The target is an ArsC family protein from Gammaproteobacteria, with this sequence: MTILYGIHNCDTVKKAKAWLDKSKVAYQFHDLRKDGINEALLAQFVAKAGWNALINKRSTTYRSLPEEIKNNLTDEVAKATVLEQPTLLKRPLLINESELHLGFKAPQYQAIFGQEGATNV

The binder is a nanobody (VHH), starting from this sequence: QVQLVESGGGLVQPGGSLRLSCVASGFTSSEIVKYDMGWFRQAPGKEREGLSLIIGDDHGITSYSDSVKGRFTISRDNAKNTVYLQMNSLKPEDTAVYYCVAIRLRGEGDIRYWGQGTQVTVSS

Computed backbone of the complex, before any changes:
């Protein structure tokens, strides 16, 4: 089972989708803003990668957070913040056969799926 | 060069209305539609607060902070590369500098442009 998580207007997410489509990889897309994110899904991401890997500190969302929250980003605070503002997460997130992969590069996806992709996007 | 220029700020009495405009220049129309566009504000001594966004690539989707929901309305005119904020039922607490923002979501290292801001003062 292959699920791509992201946000539909995000450049890197669009590139990942284009690569998967061109490479004829079957996948489901889950839009974190339109389809949402719940505690159970977020817990899976955290268990696989940890908060430090998941948080996009270069996002507008992160930079707009109060300093108090940024300096005290406990599990509870991070969870609440991400559930309200999923743009805080690094994107895309790919779950393939129970493994989580962050970001997109064509060589990375080629290695994951064991196939030469149709194109680099 | 990319620029965002706000206008429409000023002094207004409590309960009044203002309409802010933000003209985006330096974008092609095919590029600007990809950006989330919207408004933030910053009151003296307070942190910057996000107010409203129109989502890129799907401009029928908007969001509002709880502090302005029901009173403020965001809209977008792609032909003019302009975003508006209609502010009704204004309160003294709405006094702030209002900033237009354009955000391109990249996955890692989002691109953002800010306007210079326009002052809104609500005073009895």
């Amino acid at each position: 089972m292959t699920i791509l998580y992201g946000i539909h207007n995000c450049d890197t997410v669009k590139k990942a989708k284009a690569w998967l489509d061109k490479s004829k990889v079957a996948y489901q897309f889950h839009d974190l803003r339109k389809d949402g994110i719940n505690e159970a899904l977020l817990a899976q991401f955290v268990a696989k990668a940890g908060w430090n890997a998941l948080i996009n500190k270069r996002s507008t969302t992160y930079r707009s957070l109060p300093e108090e929250i940024k300096n005290n980003l406990t599990d509870e605070v991070a969870k609440a913040t991400v559930l309200e503002q999923p743009t805080l997460l690094k994107r895309p997130l790919l779950i393939n056969e129970s493994e989580l992969h962050l970001g997109f590069k064509a060589p990375q996806y080629q290695a994951i799926f064991g196939q030469e992709g149709a194109t680099n996007v | 060069q990319v620029q965002l220029v706000e206008s429409g700020g000023g002094l207004v009495q409590p309960g009044g209305s203002l309409r802010l405009s933000c003209v985006a220049s330096g974008f092609t129309s095919s590029e600007i539609v990809k950006y989330d566009m919207g408004w933030f504000r910053q009151a003296p001594g307070k942190e910057r607060e996000g107010l409203s966004l129109i989502i890129g690539d799907d401009h029928g989707i908007t969001s509002y902070s709880d502090s302005v929901k029901g009173r403020f309305t965001i809209s977008r005119d792609n032909a003019k590369n302009t975003v508006y904020l209609q502010m009704n039922s204004l309160k003294p607490e709405d006094t702030a500098v209002y900033y237009c923002v354009a955000i391109r979501l990249r996955g890692e290292g989002d691109i953002r442009y800010w306007g210079q801001g326009t002052q809104v003062t609500v005073s009895s």

The site spans target loops and helices, mainly Ile7 to Lys14, Arg33 and Lys34, Asn56 to Glu67, and Thr87 to Arg91. Numbering is sequential along each chain, not by an antibody scheme. All structures and outcomes here are computed predictions, and real binding may differ. Each candidate is made from, and compared with, the best design so far, called the parent sequence.

What does I61D do in CDR2, where Ile61 only grazes target Lys34? The calculation is essentially indifferent, so the parent sequence stays. Asp61 makes no lasting contact, while binder Asp57 shifts from target Asn9 and Lys14 to His8. The isoleucine seems to contribute little in this setting.

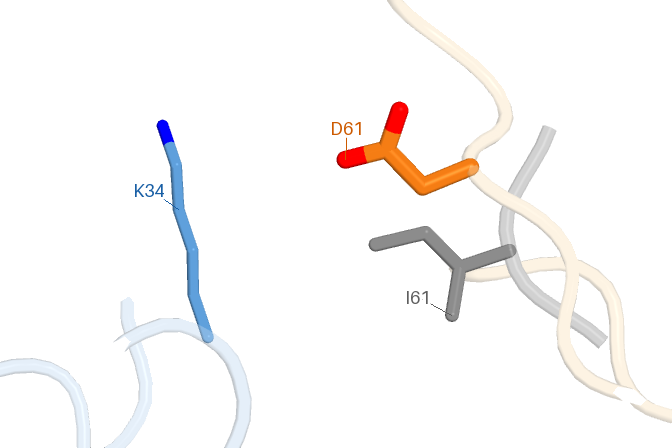
I61D beside target Lys34, with the old side chain gray, the new one orange and the target blue. The close-ups each come from a single predicted structure, whose polar contacts are dashed; the text follows the consensus of the predictions, so the two can differ.

How does D36Y+I61E fare? In CDR1, Asp36 hydrogen-bonds to target Asn9 and forms a salt bridge with Arg33, while binder Ile61 brushes target Lys34. The pair is strongly disfavored by the calculation, which cannot place the binder reliably. Losing a compact negative partner for Arg33 is a plausible cause, though neither edit is tested alone.

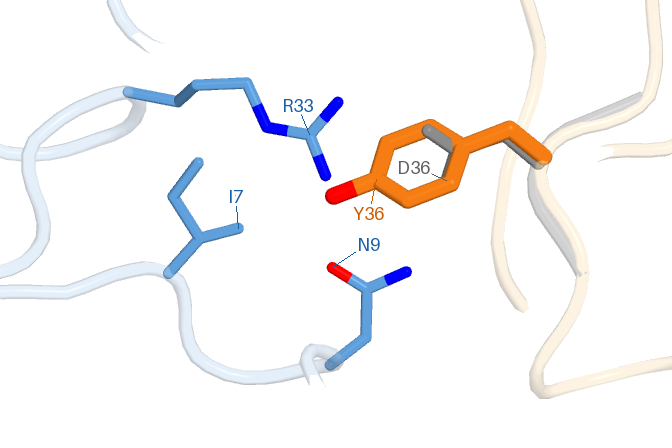
D36Y laid onto the parent sequence's pose, with target Ile7, Asn9 and Arg33.

What about R112D in CDR3, where Arg112 rests against target Thr60, near the likewise positive Arg63? This candidate is heavily disfavored and has no dependable pose. The contacts do not explain the result, since an aspartate would be expected to relieve the repulsion.

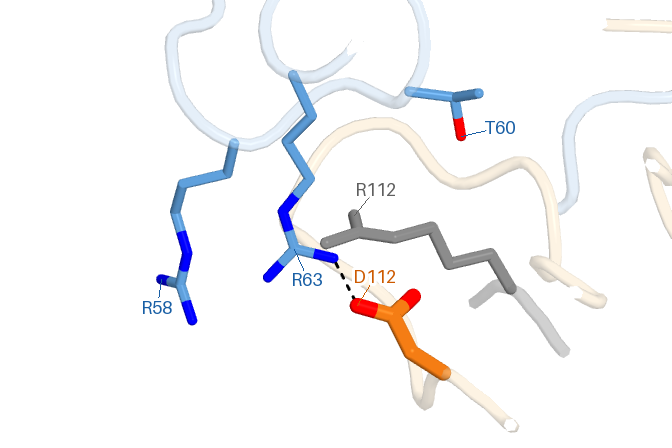
R112D with target Arg58, Thr60 and Arg63.

What follows from D58L+D110L? Asp58 in CDR2 lies against target His8, and Asp110 in CDR3 touches target Ser59 and forms a salt bridge with Arg91. The calculation strongly disfavors the candidate and leaves its placement uncertain. Leucine cannot replace the charge pairing with Arg91, which may matter, but either edit could contribute.

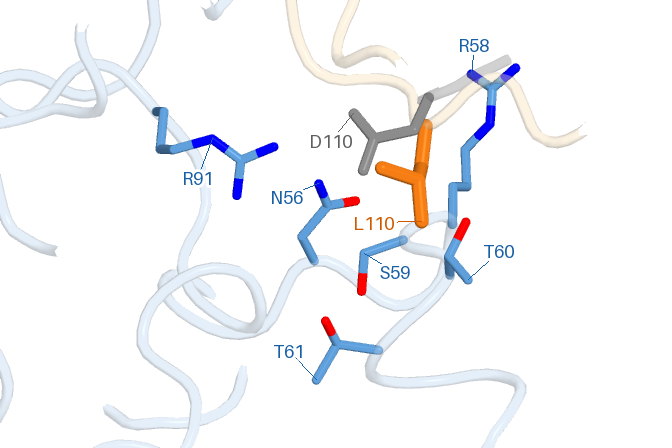
D110L laid onto the parent sequence's pose, with target residues including Ser59, Thr60 and Arg91.

What happens with V33E+H59S, when neither Val33 in CDR1 nor His59 in CDR2 steadily touches the target? It is favored by the calculation and becomes the parent sequence. The new residues make no lasting contact either, but the backbone of binder Lys34 gains a hydrogen bond to target Asn9. In CDR3, the Arg106 backbone switches its hydrogen bond from target Thr12 to Arg91, and the Gly107 backbone takes up Thr12. The benefit may come indirectly through loop shape, from either edit or both.

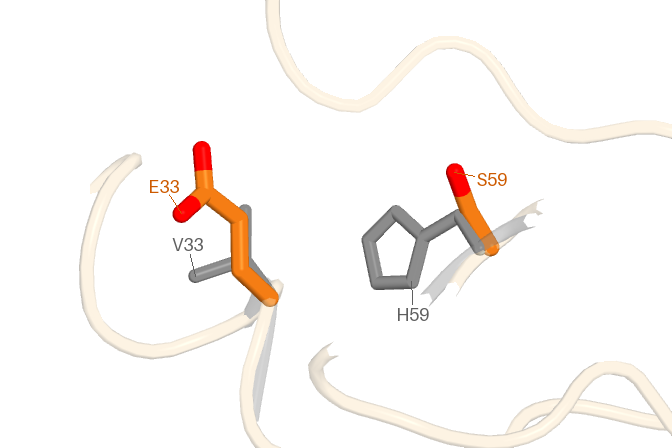
V33E+H59S, with no target residue close enough to be drawn.

How is I55V+D57A received? In CDR2, Ile55 leans on target Arg33, while Asp57 touches target Asn9 and pairs with the charge of Lys14. The calculation disfavors it by a wide margin and finds no convincing arrangement. Shortening both side chains probably sacrifices packing and charge attraction, in unknown shares.

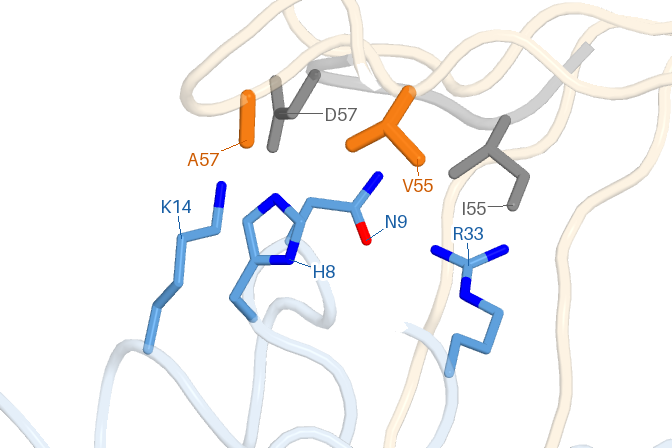
I55V+D57A with target His8, Asn9, Lys14 and Arg33.

What does G107S change in CDR3, where the glycine backbone hydrogen-bonds to target Thr12? It is disfavored. Ser107 keeps that bond, packs against Thr12, and adds hydrogen bonds to Thr12 and the target's Arg91 backbone. However, binder Ile103 and Arg112 lose their packing against target Thr60, and binder Arg106 loses its bond to Arg91. Losses along the loop may outweigh the local gains.

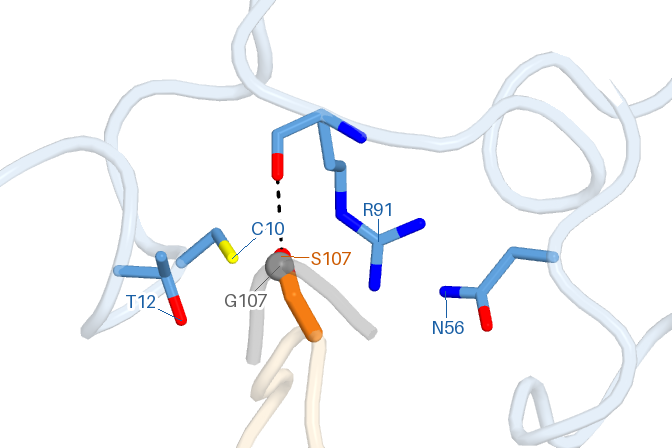
G107S with target Cys10, Thr12, Asn56 and Arg91.

How does R112D fare with V33E+H59S in place? Here binder Arg112 hydrogen-bonds to target Thr60 and the Arg58 backbone, and lies against Thr60 and the like-charged Arg63. This time the calculation favors the edit, and it is carried forward. Asp112 keeps the Thr60 contacts and forms a salt bridge with Arg63, so attraction replacing repulsion is the likely gain. The same edit can evidently fare very differently in two closely related sequences.

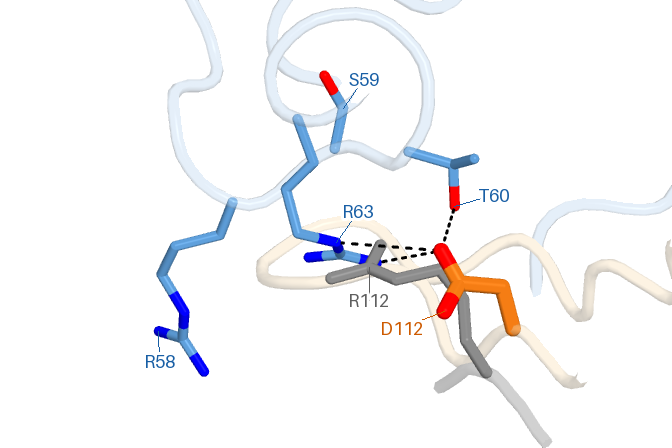
R112D with target Arg58, Ser59, Thr60 and Arg63.

What comes of I103V+E108D? In CDR3, Ile103 sits against target Thr60, and Glu108 just reaches target Asn56 and Arg58. The candidate is strongly disfavored, with no trustworthy pose. Each edit preserves chemical character but removes a carbon, suggesting that reach matters at one or both positions.

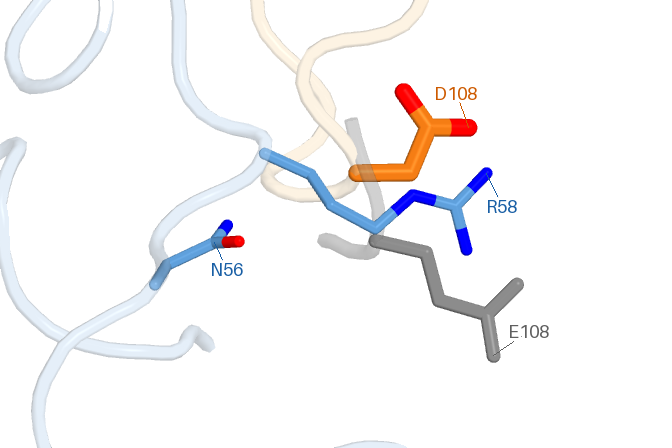
E108D with target Asn56 and Arg58.

And D112E, where binder Asp112 packs against and hydrogen-bonds to target Thr60 while pairing with Arg63? Glutamate is favored by the calculation and joins the parent sequence. It makes the same contacts, while a like-charge approach between binder Asp66 and target Glu84 disappears. The longer side chain may let the binder sit more comfortably, though the local contacts show no clear reason.

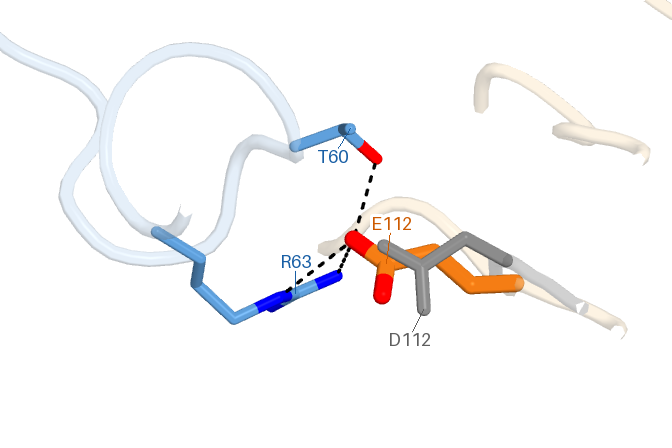
D112E with target Thr60 and Arg63.

What is the effect of I55K+E112A? Binder Ile55 rests on target Arg33, and binder Glu112 holds target Thr60 and Arg63. The calculation sharply disfavors the pair. Lys55 still touches Arg33 but brings a positive charge beside it, and Ala112 has no steady contact. Binder Asp36 also loses its hydrogen bond to target Asn9. Despite some new contacts in CDR3, repulsion and the missing salt bridge could both be costly.

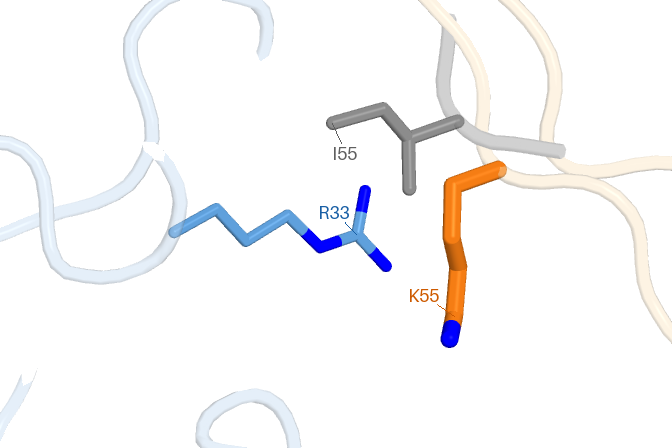
I55K with target Arg33.

Where does D58Q+G107D lead? In the current parent sequence, Asp58 has no lasting contact, and the Gly107 backbone hydrogen-bonds to target Asn56. The candidate is favored, and both edits are kept. Gln58 remains without a steady partner. Asp107 nestles against target Thr12, Lys90 and Arg91, hydrogen-bonding to Thr12, Asn56 and the Arg91 backbone, while binder Glu108 gains a hold on Thr12. An acid plausibly suits these polar, positive surroundings, although this candidate alone cannot separate the two edits.

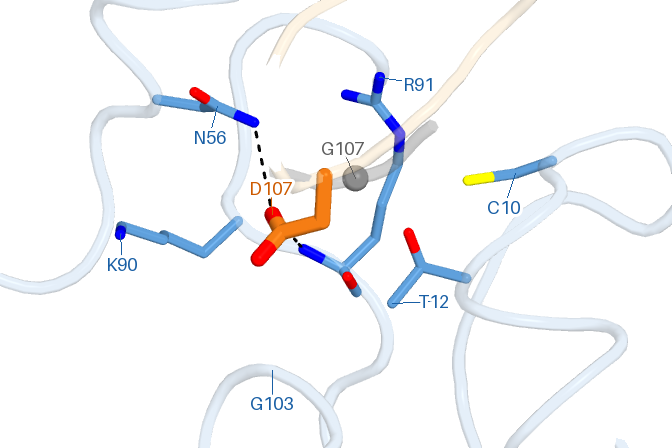
G107D with target residues including Thr12, Asn56, Lys90 and Arg91.

What does D107G show, given the aspartate's contacts with target Thr12, Asn56, Lys90 and Arg91? The reversal is strongly disfavored by the calculation, so Asp107 stays. Glycine retains only the backbone bond to Asn56, and binder Glu108 lets go of Thr12. Because binder Gln58 is still present, this points to the aspartate as the main source of the previous gain.

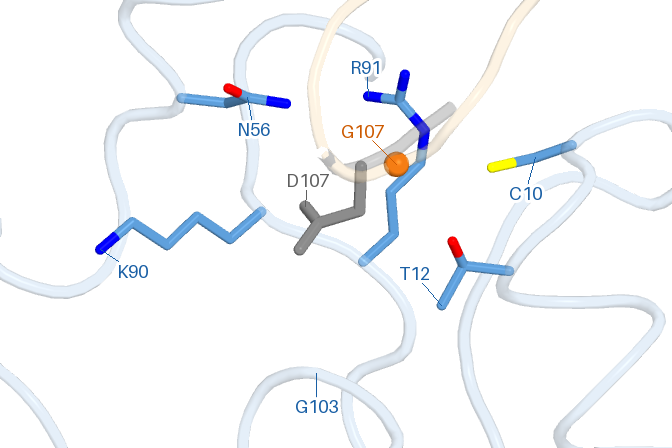
D107G with target residues including Thr12, Asn56, Lys90 and Arg91.

How does D110E compare? Binder Asp110 touches target Ser59, makes hydrogen bonds involving backbone atoms with Arg58, Thr60 and Arg63, and forms a salt bridge with Arg91. The calculation heavily disfavors the edit and settles on no reliable pose. With charge unchanged, the likely difficulty is fitting a longer side chain into this close network.

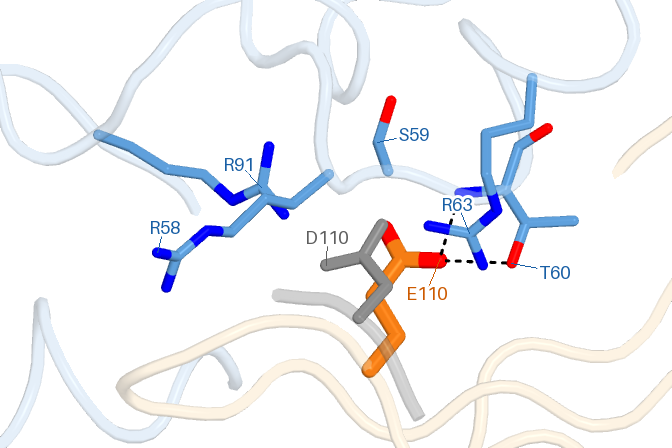
D110E with target Arg58, Ser59, Thr60, Arg63 and Arg91.

What about L105W+E108W? In CDR3, Leu105 packs against target Cys10 and Thr87 and shares a backbone hydrogen bond with Asp11, while binder Glu108 bonds to target Thr12. This candidate is disfavored. Trp105 keeps the leucine's contacts and also reaches target Ile7 and Thr60, but Trp108 leaves Thr12 and only skims target Arg58. Binder Asp107 loses hydrogen bonds to target Asn56 and Arg91, along with its packing against Lys90. The added bulk, from either edit, may disturb the loop's polar contacts.

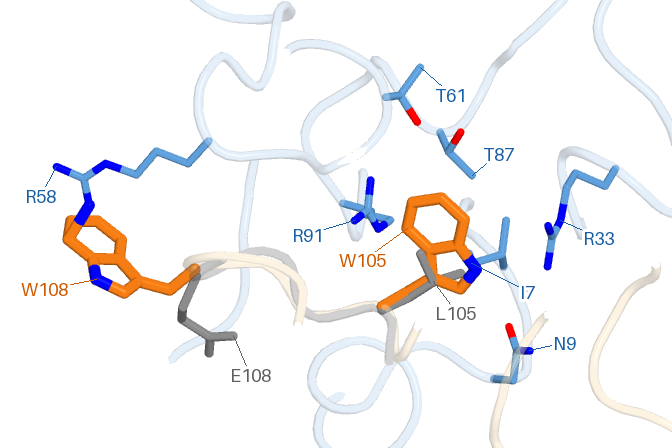
L105W+E108W with target residues including Ile7, Arg58, Thr87 and Arg91.

What results from I55S+R106L? Binder Ile55 lies against target Arg33, and binder Arg106 packs against target Asp11 in a salt bridge. The pair is strongly disfavored by the calculation, and its pose is uncertain. Serine offers less packing surface and leucine has no charge, so either loss could be responsible.

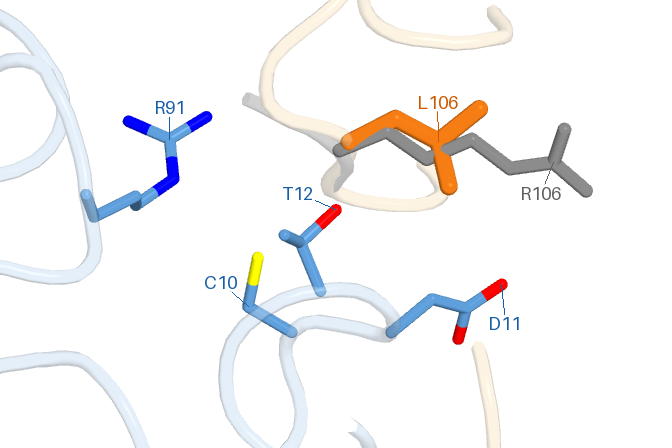
R106L with target Cys10, Asp11, Thr12 and Arg91.

Which design ranks highest overall? It carries V33E+D58Q+H59S+G107D+R112E, is strongly favored over the start, and has a confidently predicted interface. Its sequence is: QVQLVESGGGLVQPGGSLRLSCVASGFTSSEIEKYDMGWFRQAPGKEREGLSLIIGDQSGITSYSDSVKGRFTISRDNAKNTVYLQMNSLKPEDTAVYYCVAIRLRDEGDIEYWGQGTQVTVSS

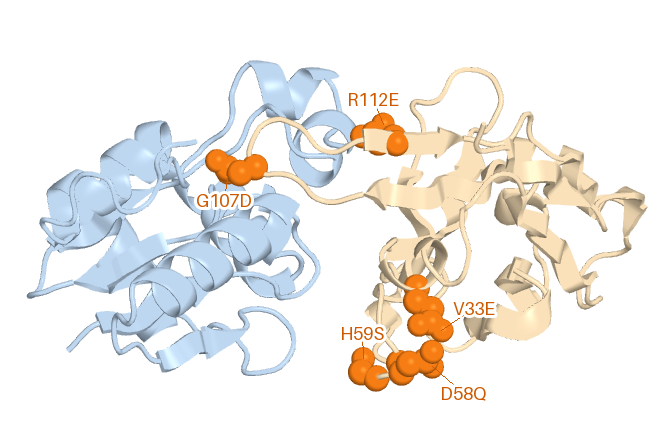
The whole final complex, with the target pale blue, the binder pale orange and the side chains that differ from the start as orange spheres.

What does this target want from a binder? The predictions favor acidic CDR3 side chains of suitable length facing its positive, polar surface. These are Asp107 among target Thr12, Asn56, Lys90 and Arg91, the short Asp110 against target Arg91, and the longer Glu112 against target Thr60 and Arg63. An acid at binder position 112 is favored only with V33E+H59S present, so residues without direct contacts deserve attention too.

The favored design also meets target Asp11 with binder Arg104 and Arg106, and target Arg33 with binder Asp36 and the hydrophobic Ile55. Binder Ile103 and Leu105 supply further packing, and binder Asp57 pairs with target Lys34. Support for these positions is less direct, coming from modelled contacts and paired edits.

The predictions argue against glycine or serine at binder position 107 and against lengthening Asp110. More tentatively, they discourage removing salt bridges, placing a positive charge beside target Arg33, trimming the packing isoleucines, or crowding CDR3 with large aromatic side chains.